# Nanobody side chains against a response regulator receiver

The target was a response regulator receiver from Verrucomicrobiota.

Target sequence: MNTILLVEDDPACAAMLRTALNTFGHQVVLAPDGKQALRLFDPQSMNVAVVDLMMPEMDGMELIMRLQEREPGVRVIAMTGGGRGKPEAYLRMAERLGAVKSLAKPFPLEALRQAVGECLDA

Starting nanobody, numbered sequentially along the chain: EVQLLESGGGLVQPGGSLRLSCAASGRTISDYYIGWFRQAPGKGREFVATIKWSDGFTYYGDSVKGRFTISRDNSKNTAYLQMNSLRAEDTAVYYCAAARRFIDIILGGDLPDYWGQGTQVTVSS

In silico complex, binder last:
Amino acid sequence: MNTILLVEDDPACAAMLRTALNTFGHQVVLAPDGKQALRLFDPQSMNVAVVDLMMPEMDGMELIMRLQEREPGVRVIAMTGGGRGKPEAYLRMAERLGAVKSLAKPFPLEALRQAVGECLDA
Amino acid sequence: EVQLLESGGGLVQPGGSLRLSCAASGRTISDYYIGWFRQAPGKGREFVATIKWSDGFTYYGDSVKGRFTISRDNSKNTAYLQMNSLRAEDTAVYYCAAARRFIDIILGGDLPDYWGQGTQVTVSS
């Protein structure tokens, strides 16, 4: 059992993803934005973060950078469903910034399970 | 509305230093990222560096990390780019940009809210 930091500002999406991650056997700490994510992040218990890139105030790109400054070993899974650009460009930039996996919304929940499993096995 | 005015460009020898200024006017930029891009002849615009005005968080492009430093002076509403150990490949027009989101300032293009007019930096023997 592992604690996953889930950062998602859409409550319906957050509830669905938390339920899925719980079903996969993980504890979830949900942050509705990047500032809360930084406050809640505990590098001793959280090795994986699932981060939505498109959020108000502090976007997921900035959050990736700030999480890694605190804990270079944290593994970030980036996700996005939109923006003004194409999702591919946002996901490529997230990987350049240090995200180890990226998921384009909508994605099957099995993709999330696999990405988290791979981050925990590495 | 924000207006950005770059200054400090010029001709410098390899290994030299220059400091660019990006003066912001119109209104406070406390909610903005200020960033620098550059465009060499025949190339697209390349991200150089950014600073989050509110707390000083910085991020640098790989080609300039360790040589360039971005900073800000809140009292003058001005961001600075200190460029050290300059090389011929640093020759470009340098543009200041402002955006509310980190994602917009690092991706560039049409995403930043404001762009300056540019200042030329030439590194030549």

All structures and binding effects here were computed, and experiments might show something different.

## CDR3 and CDR1 around target D59 and E62

Relative to the starting sequence, R101Y was predicted to bind about the same. The arginine in CDR3 had only grazed target M54 and D59, whereas the tyrosine ring rested against both. Elsewhere the binder gained hydrogen bonds but lost packing, so the changes may have cancelled out. The starting design remained the parent sequence, the best so far and the basis for the next variant.

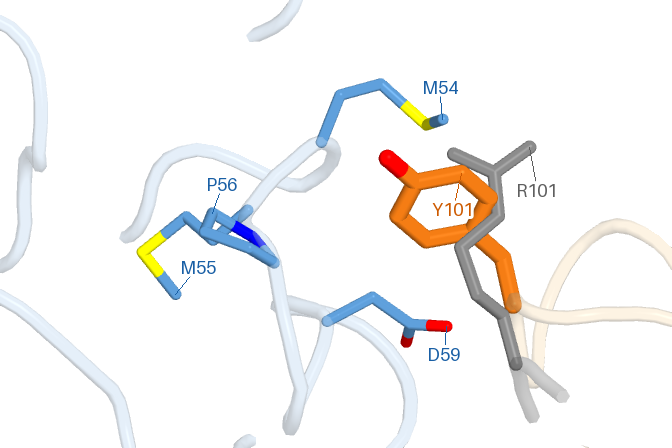
R101Y beside target M54, M55, P56 and D59, with the old side chain in gray, the new one in orange and target residues in blue. Only one of the repeated predictions is pictured each time, with dashes for its possible hydrogen bonds; a bond that most other predictions lack is treated as absent in the text.

I103E + I106M amounted to a large downgrade in predicted binding and was dropped. In the parent sequence, binder I103 lay against target D59, M61 and Y90, and binder I106 against target M61 and M93. The variant could not be placed reliably on the target. A negative charge among nonpolar side chains and next to an aspartate was a plausible cause, although neither replacement was tested alone.

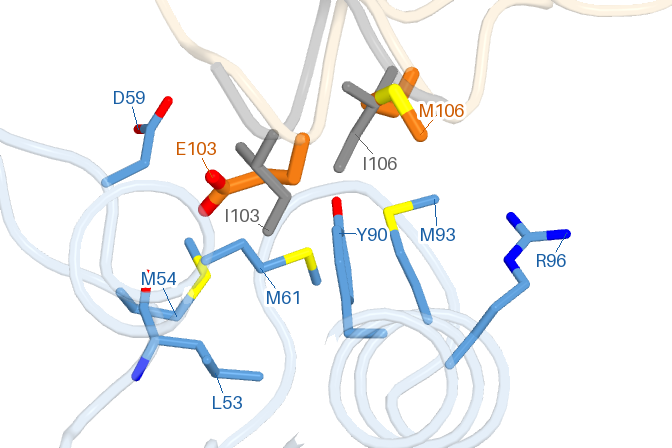
I103E + I106M near target D59, M61, Y90 and M93.

The Y33F + F102L variant was a keeper, predicted to bind better, and became the parent sequence. In CDR1, F33 still leaned on target E62 but lacked the tyrosine's hydrogen bond to it. In CDR3, L102 retained the backbone hydrogen bond to target D59 and the packing against M61 and E62, while giving up M65.

Elsewhere, binder R101 gained a hydrogen bond to the backbone of target M55, and binder D110 a salt bridge to target R84, though binder I106 and L107 lost some methionine contact. The smaller leucine may have let CDR3 settle differently, but the credit belonged to the pair.

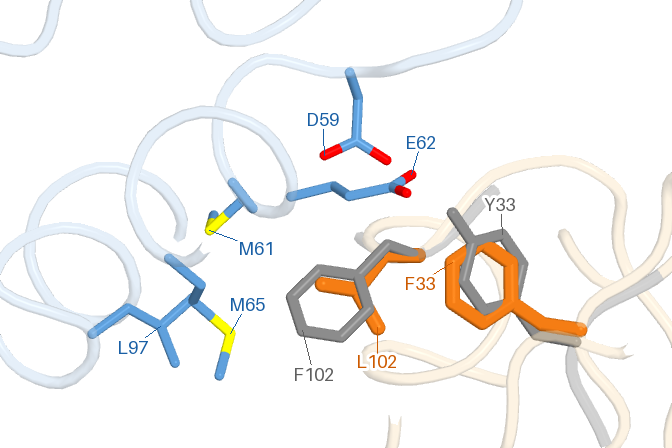
Y33F + F102L near target D59, M61, E62 and M65.

The binder with I103R + I106Y was a far weaker predicted hit than the parent sequence and was set aside. Its R103 formed a salt bridge with target D59 and reached M93, but lost the isoleucine's backbone hydrogen bond to D59 and its packing against M61 and Y90. Binder Y106 touched target M93, as I106 had. A favorable charge pair apparently could not make up for the lost fit, though the bulkier tyrosine may also have contributed.

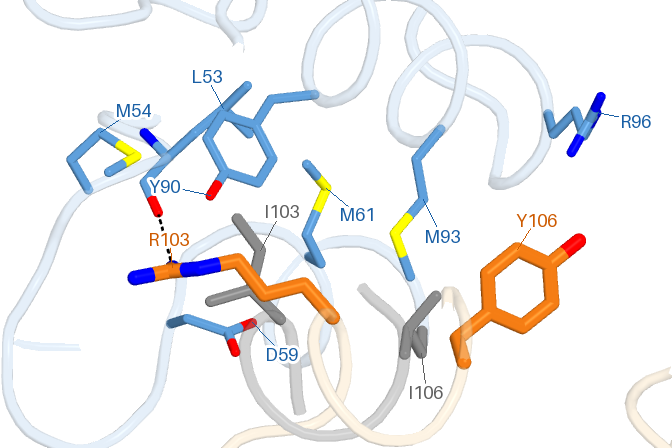
I103R + I106Y near target M54, D59, M61, Y90 and M93.

## CDR2 on the helix carrying target M65

Relative to the parent sequence, F57L was expected to bind better, and it was carried forward. The binder's phenylalanine had rested on target M65 and R66, while the leucine lay against E62 and M65 on the same helix. A smaller, branched hydrophobic side chain may have fitted this surface more comfortably, but the contacts alone did not explain the gain.

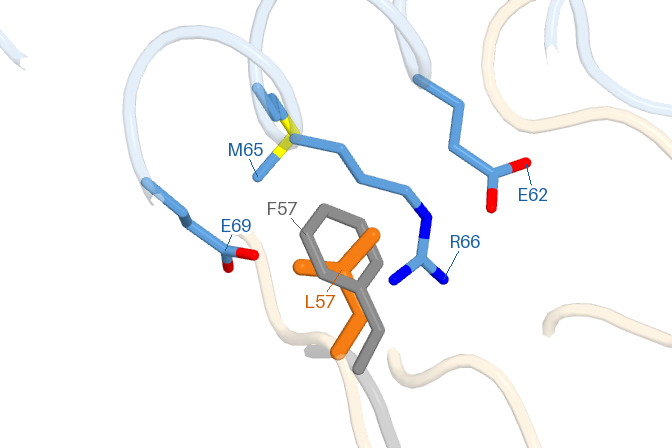
F57L beside target E62, M65, R66 and E69.

## The loops facing target D59 to M65

T58S + L102K was a large downgrade in modelled binding and was not kept. Binder T58 had only brushed target M65, whereas binder L102 sat against target M61 and E62. No dependable arrangement of the complex emerged. The lysine was the likelier culprit, since it put a charge beside a methionine, even if acidic residues were also close.

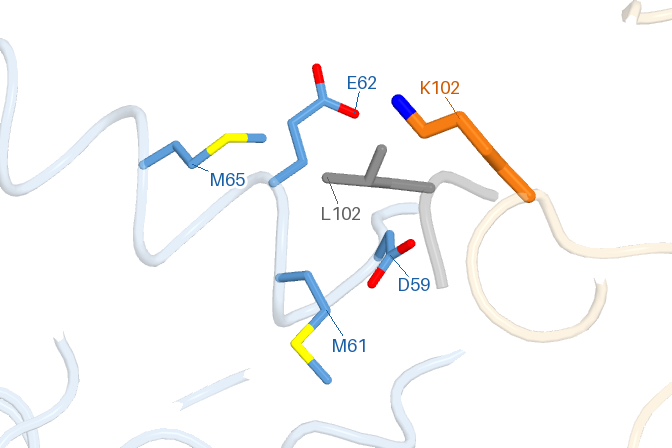
L102K beside target D59, M61, E62 and M65.

The Y59F + L102D variant was one to drop, predicted to bind far worse. Binder Y59 had contacted target M65 and L97, and phenylalanine removed only its hydroxyl. Aspartate at binder position 102 was more drastic, removing nonpolar surface and adding negative charge near target D59 and E62. Repulsion was a reasonable inference, but the variant's placement was too uncertain to reveal new contacts.

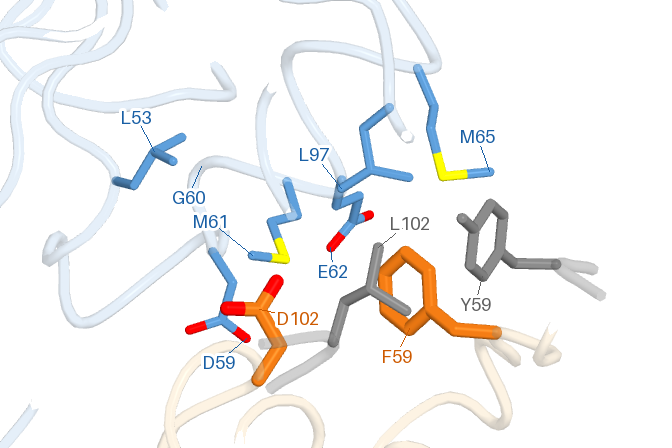
Y59F + L102D near target D59, M61, E62, M65 and L97.

With F33Y + I103E, the binder was a much weaker computed hit, and the parent sequence stood. Binder Y33 recovered its hydrogen bond to target E62 in place of packing. Binder E103 touched target Y90 and M93, but lost M54, M61 and the backbone hydrogen bond to D59, whose negative charge now lay close to its own. This supported the suspicion that glutamate suited the site poorly, without isolating its effect.

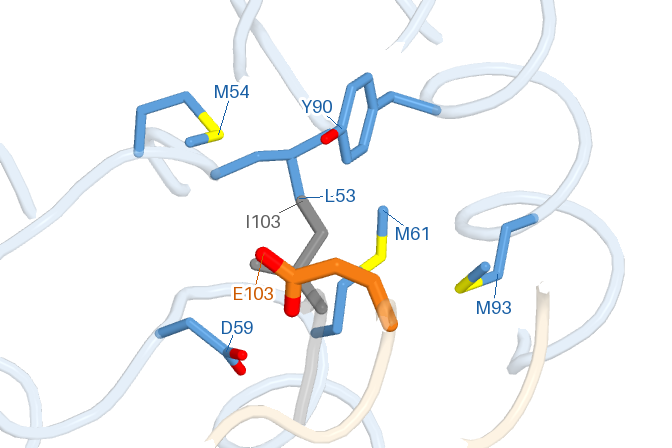
I103E among target L53, M54, D59, M61, Y90 and M93.

Relative to the parent sequence, L102Q was predicted to bind far worse and was discarded. The leucine's fit against target M61 and E62 gave way to a complex that could not be modelled with confidence. This single replacement was informative because glutamine is uncharged and roughly leucine's size. Together with the lysine and aspartate variants, it suggested that binder position 102 needed a nonpolar side chain, and that avoiding charge was not enough.

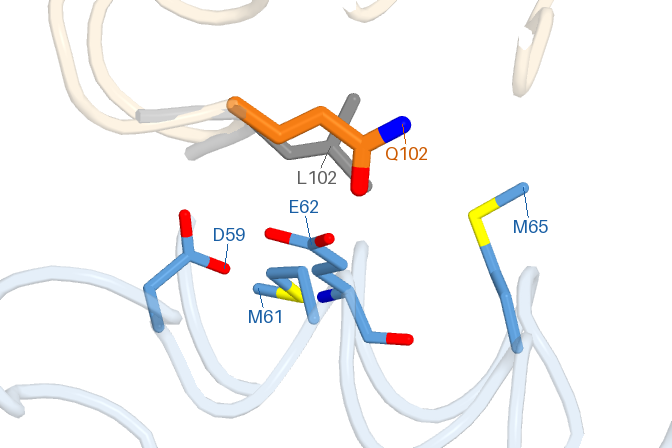
L102Q beside target D59, M61, E62 and M65.

F33K came out as a large downgrade to predicted binding and was left behind. A lysine near target E62 might seem attractive, yet it made no salt bridge and scarcely touched the residue on which the ring had rested. Binder I103 also lost its packing and backbone hydrogen bond to target D59. The ring probably supplied a broad supporting surface that a flexible charged chain could not.

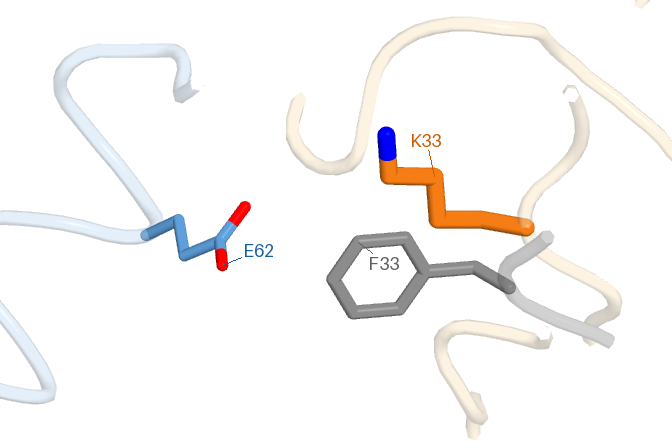
F33K beside target E62.

## CDR3 and CDR2 along target R84 to L97

The L107G + D110E variant was a keeper, predicted to bind far better, and became the parent sequence. Binder L107 had packed against target Y90, while glycine barely reached it. Binder E110 preserved the aspartate's salt bridge to target R84, added hydrogen bonds to the R84 backbone and to Y90, and packed against both residues. Binder I106 also gained contact with target L97, while binder L111 lost contact with target R84.

Glutamate reaches one methylene farther than aspartate, and removing the leucine may have cleared its way to Y90. Neither replacement was made alone, so this cooperation remained an inference.

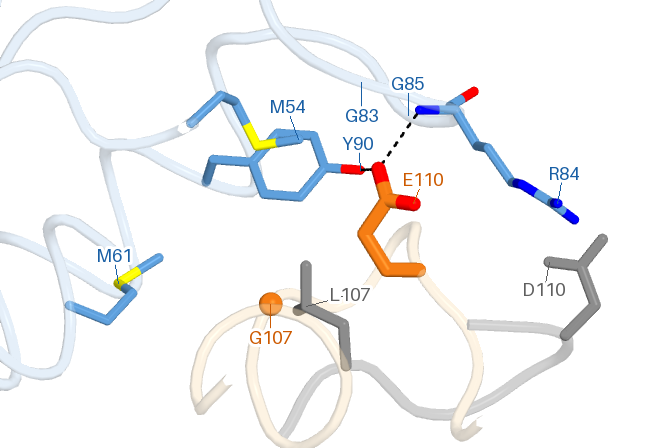
L107G + D110E near target M61, G83, R84, G85 and Y90, with the old binder laid onto the new pose.

The binder with L57F + Y59L was a far weaker predicted hit than the parent sequence and was dropped. In that parent sequence, binder L57 touched target M65 and R66, and phenylalanine kept only M65. Binder Y59 had spanned target M65, M93 and L97, and the shorter leucine lost M93. Both positions thus covered less of the helices. The earlier gain from F57L suggested that reversing it accounted for some of the loss.

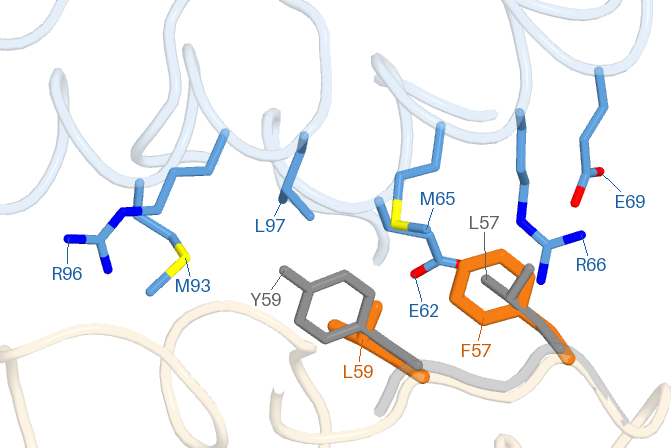
L57F + Y59L near target M65, R66, M93 and L97.

Relative to the parent sequence, G107Y was expected to bind worse, so glycine stayed. The tyrosine added packing against target G85, Y90 and M93, but binder E110 lost its hydrogen bonds to target Y90 and the R84 backbone. Binder I106 also shifted from target L97 to M61. Filling the space apparently cost more in neighboring interactions than it returned.

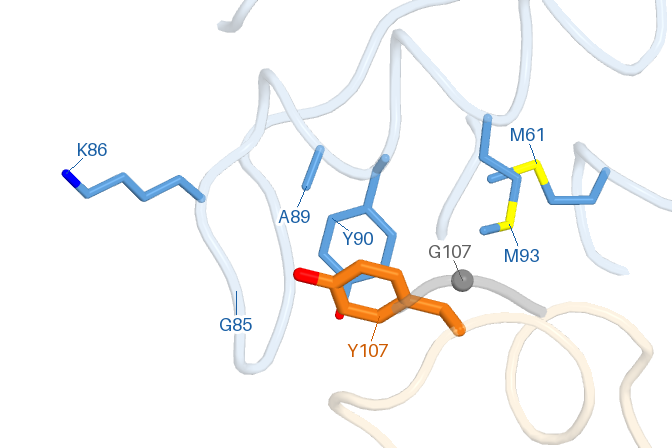
G107Y beside target M61, G85, A89, Y90 and M93.

## The flanks of CDR3 and its contact with target M61

R100F + E110D was a large downgrade in computed binding and was not retained. Binder F100 packed against target E57, which the arginine had only skimmed. Binder D110, however, hardly reached target R84 and lost the glutamate's whole network with R84 and Y90. Since the charge at position 110 was unchanged, shorter reach seemed the likely problem, though a cost from R100F could not be excluded.

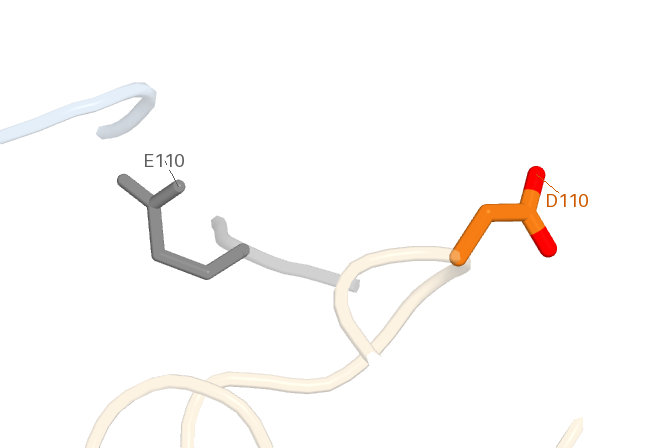
E110D with the old binder laid onto the new pose and no target residue close enough to be drawn.

The F33Y + L102V variant was one to drop, modelled as binding far worse. Binder Y33 again traded packing on target E62 for a hydrogen bond. Binder V102 touched target M61 and M65 but lost E62 and the backbone hydrogen bond to D59. The binder also lost the hydrogen bond from its R101 to target M55 and the salt bridge from its framework D62 to target R96. Valine is shorter than leucine and branches nearer the backbone, so shape may have mattered alongside hydrophobicity, although its effect was not separated from that of F33Y.

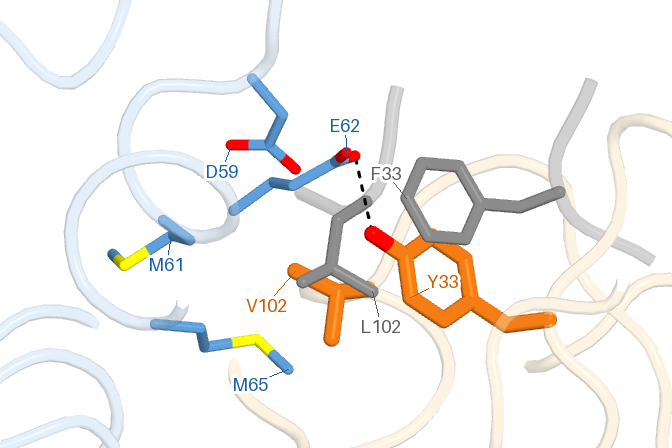
F33Y + L102V near target D59, M61, E62 and M65.

## The whole interface

The best design carried Y33F + F57L + F102L + L107G + D110E. It was predicted to bind far better than the start, with a confidently modelled interface.

Final sequence: EVQLLESGGGLVQPGGSLRLSCAASGRTISDYFIGWFRQAPGKGREFVATIKWSDGLTYYGDSVKGRFTISRDNSKNTAYLQMNSLRAEDTAVYYCAAARRLIDIIGGGELPDYWGQGTQVTVSS

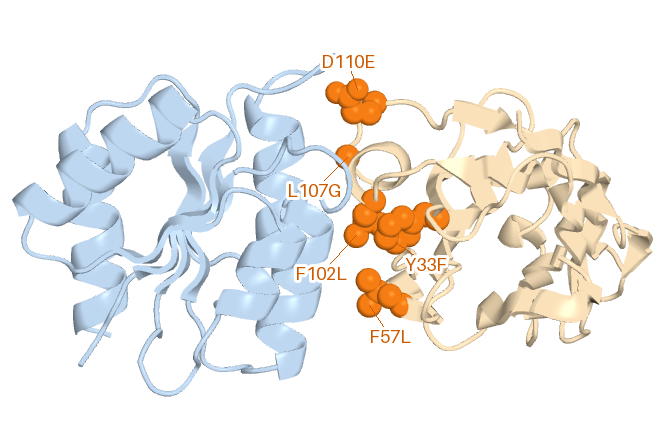
The final complex, with the target in pale blue, the binder in pale orange and side chains that differ from the start as orange spheres.

The predictions favored a hydrophobic center in CDR3, with binder L102 and I103 covering target M61 and its neighbors while making backbone hydrogen bonds to target D59. Around it, the preferred binder placed the F33 ring on target E62, L57 on target M65 and R66, the Y59 ring across target M65, M93 and L97, and I106 on target M93 and L97.

Charged side chains served where they had specific partners. Binder K52, D55 and D62 paired with target E62, R66 and R96 respectively, and binder R101 bonded to the backbone of target M55. The largest predicted gain combined a long acidic side chain at binder position 110, reaching target R84 and Y90, with glycine at 107.

The predictions argued against polar or charged residues at binder position 102, lysine at 33 and a bulky ring at 107. On the evidence of paired replacements only, they also disfavored either charge at 103 and shorter side chains at 59, 102 and 110.